# Substitutions in a nanobody against an aegerolysin type hemolysin

The target is an aegerolysin type hemolysin from Ophiocordycipitaceae: MAYAQWIILLIANALPNRDIKVQNARADWGKFWKGNNRDNEMASWEVNQIVAGPGTTQGVKSCGRSDSASGTAGSLDLYDGDTRISHIWWNCPWGSKTNEFSALVDDSVRSLYHIDVSEHSLDAGSIGTVVVTIRNATGPSC

The starting nanobody, numbered sequentially along its chain, is: QVQLVESGGGLVQAEGSLRLSCLVSGDISSPYTLGWYRQAPGKQREFVARIESDDYTAYADSVRGRFTISKDNSKKTLYLQMGSLQPEDTAVYYCRLINMHDYWGQGTQVTVSS

Co-folded model of the target and the binder:
Amino acid sequence: MAYAQWIILLIANALPNRDIKVQNARADWGKFWKGNNRDNEMASWEVNQIVAGPGTTQGVKSCGRSDSASGTAGSLDLYDGDTRISHIWWNCPWGSKTNEFSALVDDSVRSLYHIDVSEHSLDAGSIGTVVVTIRNATGPSC
Amino acid sequence: QVQLVESGGGLVQAEGSLRLSCLVSGDISSPYTLGWYRQAPGKQREFVARIESDDYTAYADSVRGRFTISKDNSKKTLYLQMGSLQPEDTAVYYCRLINMHDYWGQGTQVTVSS
Repeated sequence: MAYAQWIILLIANALPNRDIKVQNARADWGKFWKGNNRDNEMASWEVNQIVAGPGTTQGVKSCGRSDSASGTAGSLDLYDGDTRISHIWWNCPWGSKTNEFSALVDDSVRSLYHIDVSEHSLDAGSIGTVVVTIRNATGPSC
Repeated sequence: QVQLVESGGGLVQAEGSLRLSCLVSGDISSPYTLGWYRQAPGKQREFVARIESDDYTAYADSVRGRFTISKDNSKKTLYLQMGSLQPEDTAVYYCRLINMHDYWGQGTQVTVSS
């Protein structure tokens, strides 16, 4: 009933020896949430504490606000040390509008990283669960 | 109510340049994202570039390195500087403002001759 517009972003770190840190998390509409209860709001500064160690996956969850026509839209950055790998952006509007999602590797580091993005909904409704896998771009994908 | 008016389209030869403008008027609740989208004949509308509420810019792979999105807050104007234009860039270009409400301009035609 509540929270019909949502995204669960799973950050899967496939770097062998590096942490991936979340920074600059921003909820333009809606909110982040934590645990197993969408009423349990998570502040952006808490999201910015998330670190995915090598070979691990960490989740960032966002949804609309209850009884609000807001949906969820926002962004966050993924860092390897002081290097931004990617700016992740989503737009999951309320109503019958289409969804948008972006997880592009920054131009300055495209030779160093590759990001795979799982299937997700770009139709109306929730974006769903999106797995973003970060790996080195050193070898062929075969 | 928000209104978006594009200008700057036209006919240009391959390898040429154009700059599109989009004047944003009306009351805008913050935050918002501004973007350019395009639709070629017989194709679905596609993303070209956006500038987000914190000034982050993103580009479609097909235009990266050739197009530059920018804005002038004092003039309430969004720009798209298009360089190294190719016939495949021929489309109607739309300005978009994304906030709790989704606003589109009427579009401006860009035609790149070979």

Every statement about binding here is inferred from predicted structures, and nothing is measured.

## Y59L

The binder's Y59, in CDR2, only grazes the target's L104. What does Y59L do?

Predicted affinity increases. Leucine grazes L104 too, and the binder's D54 now packs against the target's R26, but these small differences do not clearly explain the gain. This design becomes the template, the best so far and the basis for further substitutions.

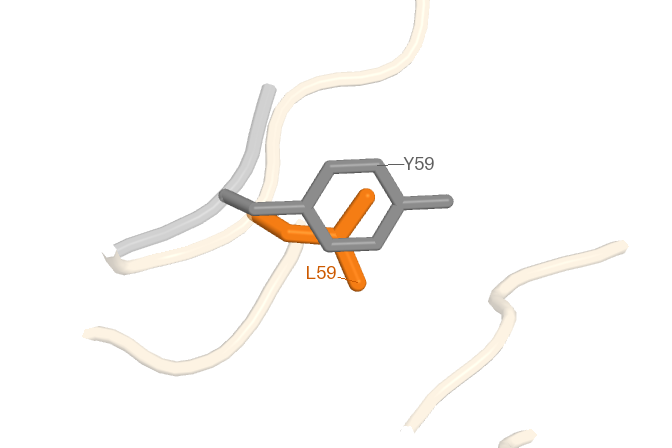
Y59L, with the old side chain gray and the new one orange; target residues, blue in close-ups, are too distant to appear here. The close-ups each come from a single predicted structure, whose polar contacts are dashed; a bond that most other predictions lack is treated as absent in the text.

## D54L, Y56D and L59Q

In CDR2, D54 forms a salt bridge with the target's R26, Y56 rests on its R84 and H87, and L59 brushes its L104. How does a design with D54L, Y56D and L59Q fare?

Predicted affinity falls sharply, and no reliable pose emerges. Losing a charge pair and an aromatic surface could both matter, but their effects cannot be separated. The template stands.

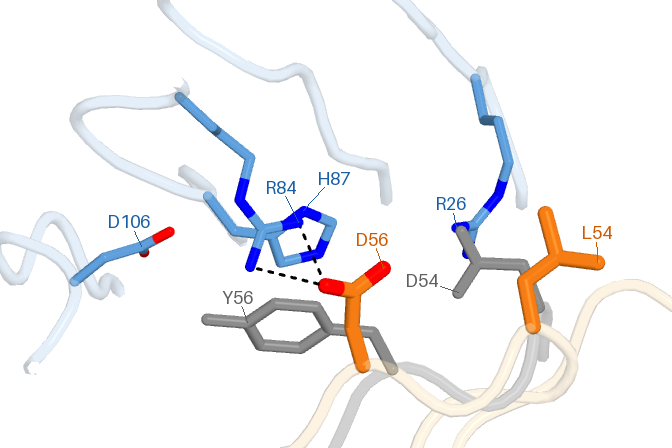
Y56D and D54L, with target residues R26, R84, H87 and D106.

## E52S

The binder's E52, in CDR2, forms a salt bridge with the target's R26, hydrogen bonds to H87 and packs against H87 and W89. What follows from E52S?

The predicted effect is strongly negative, leaving the binder's placement uncertain. Serine is short and uncharged, so it probably cannot link these residues as glutamate does. E52 stays.

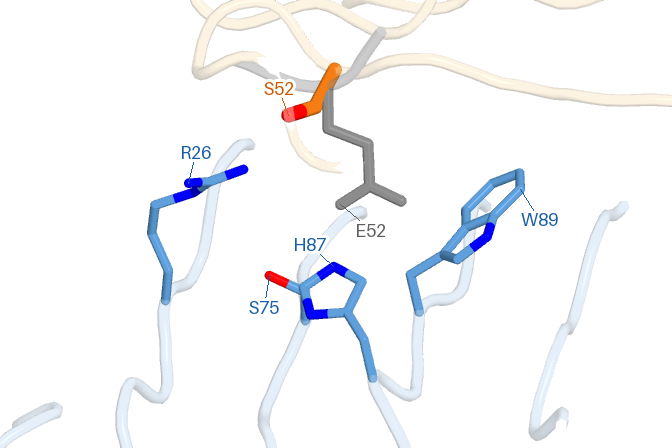
E52S, with target residues R26, S75, H87 and W89.

## M100G

In CDR3, M100 lies against the target's W29 and S70. What happens with M100G?

This substitution is predicted to impair binding severely, and the complex cannot be modelled with confidence. In the template's present pose, methionine's packing on the tryptophan may be needed. The template keeps M100.

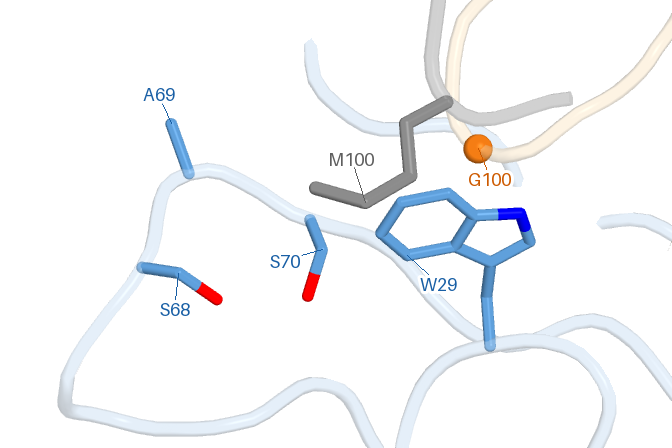
M100G, with target residues W29, S68, A69 and S70.

## H101G

H101, also in CDR3, makes only glancing contact with the target's K97. Does H101G matter?

Predicted affinity decreases steeply, with no dependable pose. So faint a contact does not explain the loss, though glycine might alter the loop's preferred shape. The template is unchanged.

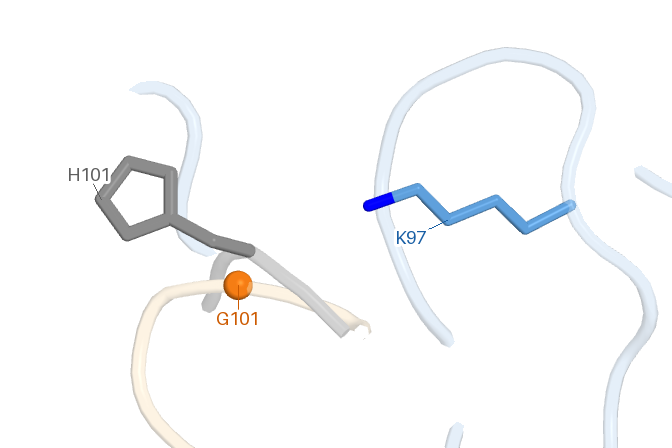
H101G laid onto the template's pose, with the target's K97.

## N99G

The binder's N99, in CDR3, packs against the target's W29. What is the effect of N99G?

Predicted affinity stays about level. Glycine hardly reaches W29, which suggests that asparagine's packing contributes little. The substitution is not carried forward.

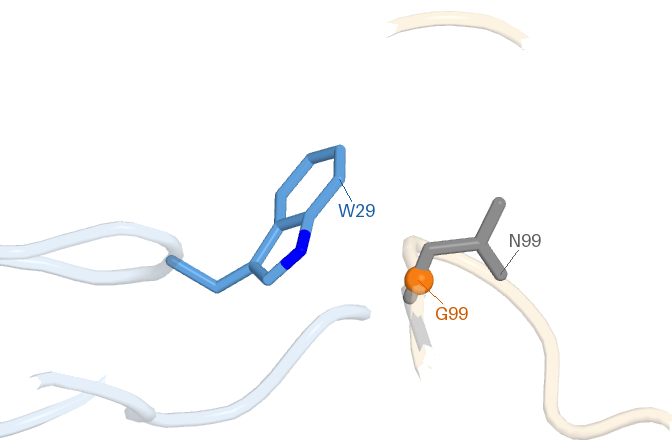
N99G, with the target's W29.

## P31N, N99G and H101G

P31, in CDR1, sits against the target's D28, while N99 packs on its W29 and H101 skims its K97. What do P31N, N99G and H101G do together?

Predicted affinity rises greatly, and this design becomes the template. The pose shifts: N31 packs on the target's R26 and hydrogen bonds to the backbone of A27, while G99 and G101 lightly touch D28 and W29, respectively. The binder's Y32 backbone and T33 gain hydrogen bonds to D28, and T33 also bonds to W89. Meanwhile the binder's S53 loses its bonds to R26 and D28, and D54 stops packing on R26.

CDR1's new hold on this target strand plausibly drives the gain, though the comparison credits no single substitution. H101G, predicted to impair binding alone, is accommodated in this combination.

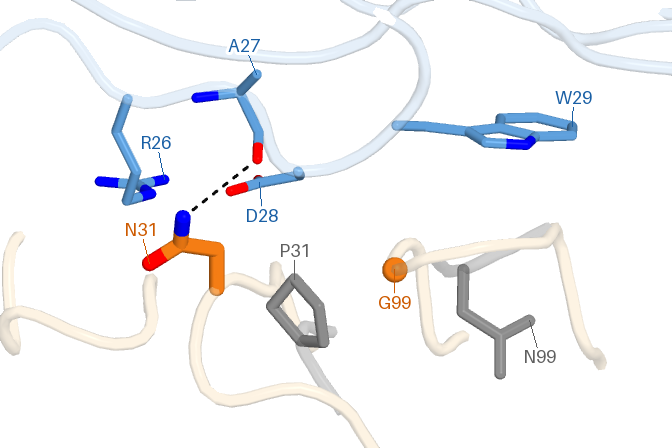
P31N and N99G, with target residues R26, A27, D28 and W29.

## N31P, G99S and M100E

The binder's N31 contacts the target's R26 and A27, G99 grazes D28, and M100 now makes a backbone-to-backbone hydrogen bond with D28. Where do N31P, G99S and M100E lead?

The predicted effect is heavily negative, and no convincing pose is found. Proline lacks asparagine's amide, and glutamate could put a negative charge near D28, but neither explanation is isolated here. The template is retained.

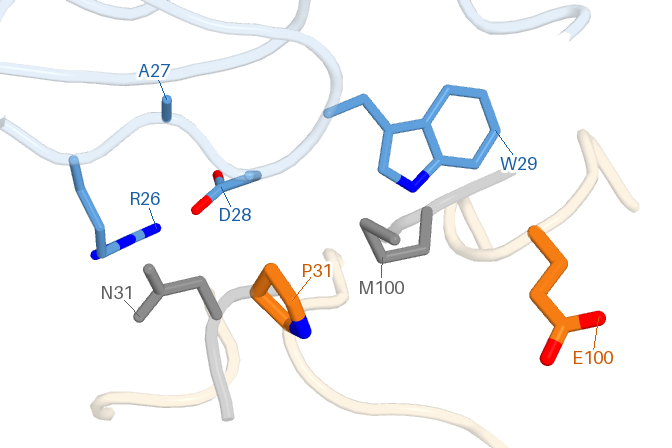
N31P and M100E, with target residues R26, A27, D28 and W29.

## E52S on the current template

In the shifted pose, the binder's E52 still engages the target's R26, H87 and W89. How does E52S fare here?

Predicted affinity decreases, though less drastically than before. Serine only brushes R26, and the binder's T33 loses its bond to W89. The binder's S53 and D54 regain a hydrogen bond and packing with R26, apparently too little to replace glutamate's charge and reach. E52 remains.

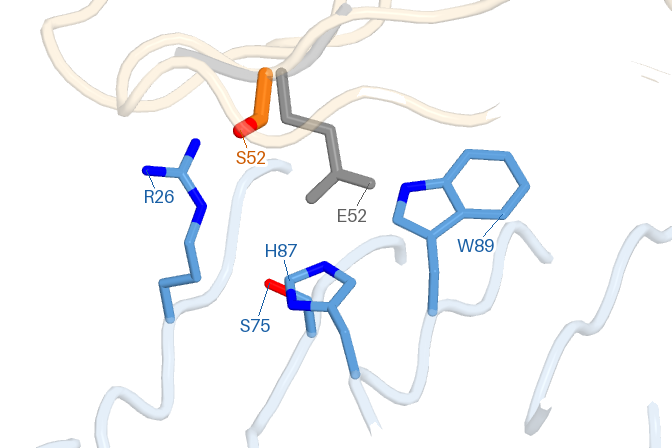
E52S, with target residues R26, S75, H87 and W89.

## N31E, R50W and Y56D

N31 meets the target's R26 and A27, while in CDR2, R50 lies on its W89 and Y56 on its R84 and H87. What comes of N31E, R50W and Y56D?

The trio is predicted to impair binding greatly and yields no trustworthy pose. Acids near the target's arginines might seem complementary, but the lost amide, the lost ring or tryptophan's bulk could each outweigh that attraction. None of the substitutions is kept.

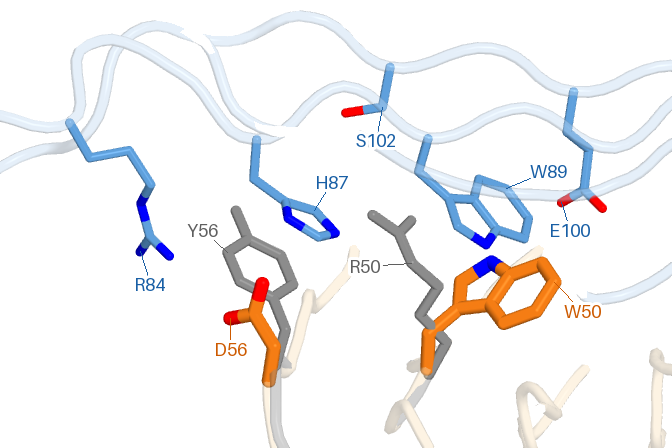
Y56D and R50W laid onto the template's pose, with target residues R84, H87, W89, E100 and S102.

## Y56W

The ring of the binder's Y56 packs against the target's R84 and H87. What does the larger ring of Y56W do?

Predicted affinity falls. Tryptophan packs against the same residues, so the contacts offer no clear explanation, although its shape may fit less well. The template keeps tyrosine.

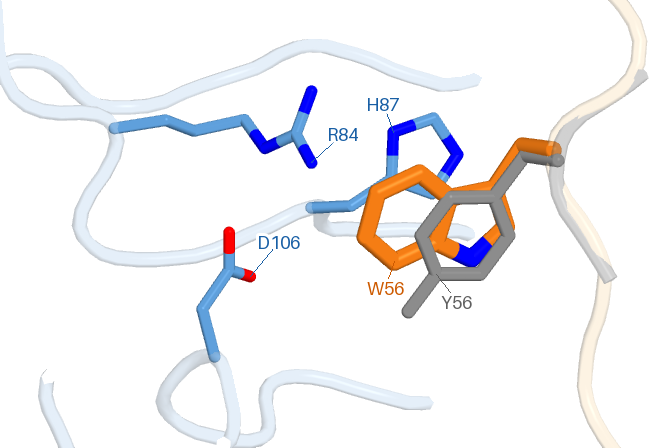
Y56W, with target residues R84, H87 and D106.

## E52A

The binder's E52 pairs its charge with the target's R26 and also contacts H87 and W89. How does the design respond to E52A?

Predicted affinity decreases sharply. Alanine scarcely touches R26, and the pose moves. The binder's N31 trades its R26 and A27 contacts for a bond to the D28 backbone, and Y32 loses its bond to D28. The binder's R50 now bonds to H87, and Y56 packs on R26. Together with the serine results, this suggests that glutamate anchors the pose, and it stays in the template.

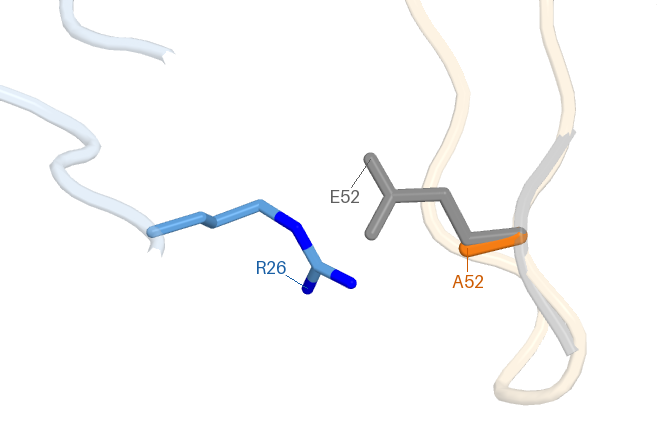
E52A, with the old binder laid onto the new pose and the target's R26 drawn.

## N31P

The binder's N31 packs on the target's R26 and hydrogen bonds to the A27 backbone. What happens with N31P alone?

The predicted effect is strongly negative, with no well-defined pose. This design keeps G99 and G101, so it shows that their predicted benefit depends on position 31. Proline probably suffers because it cannot donate a hydrogen bond and restricts the backbone. N31 is retained.

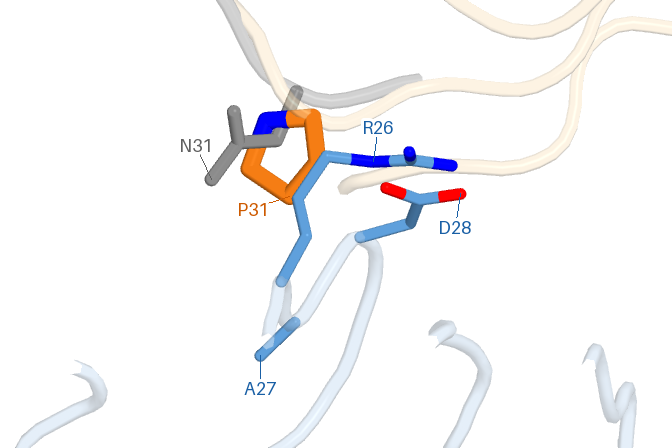
N31P laid onto the template's pose, with target residues R26, A27 and D28.

## Y56L

Y56 offers a flat aromatic face to the target's R84 and H87. What does Y56L change?

Predicted affinity falls steeply, and the binder has no reliable placement. Flat rings pack well against arginine and histidine, which branched leucine may be unable to mimic. Tryptophan's milder loss fits this reading. Y56 stays.

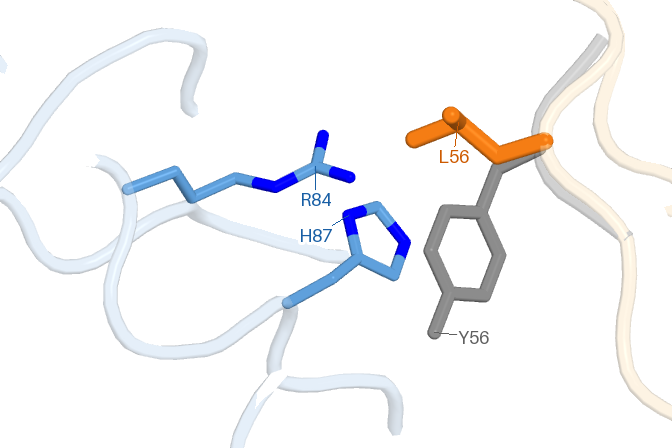
Y56L laid onto the template's pose, with target residues R84 and H87.

## M100G on the current template

The binder's M100 hydrogen bonds through its backbone to the backbone of the target's D28. What does M100G do in this setting?

It is predicted to improve binding, and this design becomes the template. Glycine preserves the backbone bond, while the binder's I98 gains packing on the target's W29 and loses it on W89. The earlier pose used methionine's side chain, whereas this one appears to need only its backbone, which may explain the opposite outcomes.

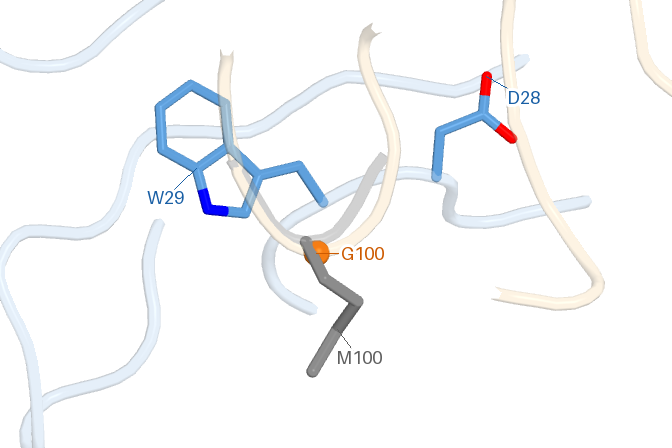
M100G, with target residues D28 and W29.

## What this target wants from a binder

The best design carries P31N, Y59L, N99G, M100G and H101G. Its interface is modelled with confidence, and its predicted affinity is far above that of the starting nanobody.

Its sequence is: QVQLVESGGGLVQAEGSLRLSCLVSGDISSNYTLGWYRQAPGKQREFVARIESDDYTALADSVRGRFTISKDNSKKTLYLQMGSLQPEDTAVYYCRLIGGGDYWGQGTQVTVSS

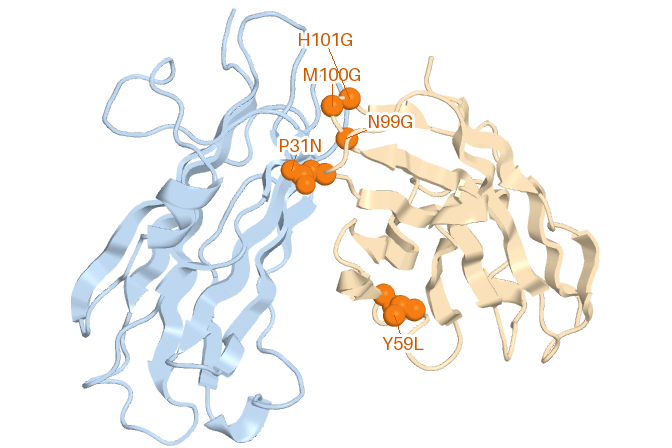
The final complex, with the target pale blue, the binder pale orange and side chains that differ from the start as orange spheres.

The predictions favor a binder that hydrogen bonds along the target strand from R26 to W29, using asparagine at position 31, T33 and the backbones of Y32 and G100. In CDR2 they favor a long acidic side chain at 52, reaching the target's R26, H87 and W89, and tyrosine's ring at 56, against its R84 and H87. Leucine is preferred to tyrosine at 59, for unclear reasons. Glycines at 99 to 101 suit CDR3 in the pose that comes with N31.

Other binder contacts are present but not tested individually. D54, R96 and D102 form salt bridges with the target's R26, E100 and K97, respectively. Y37 bonds to its E100, R50 packs on its W89, and I98 on its W29 and N91.

The predictions argue against small neutral residues at 52, leucine or tryptophan at 56, proline at 31 alongside G99 and G101, and a lone glycine at 100 or 101 in the earlier pose. A substitution's predicted value depends on the template that receives it.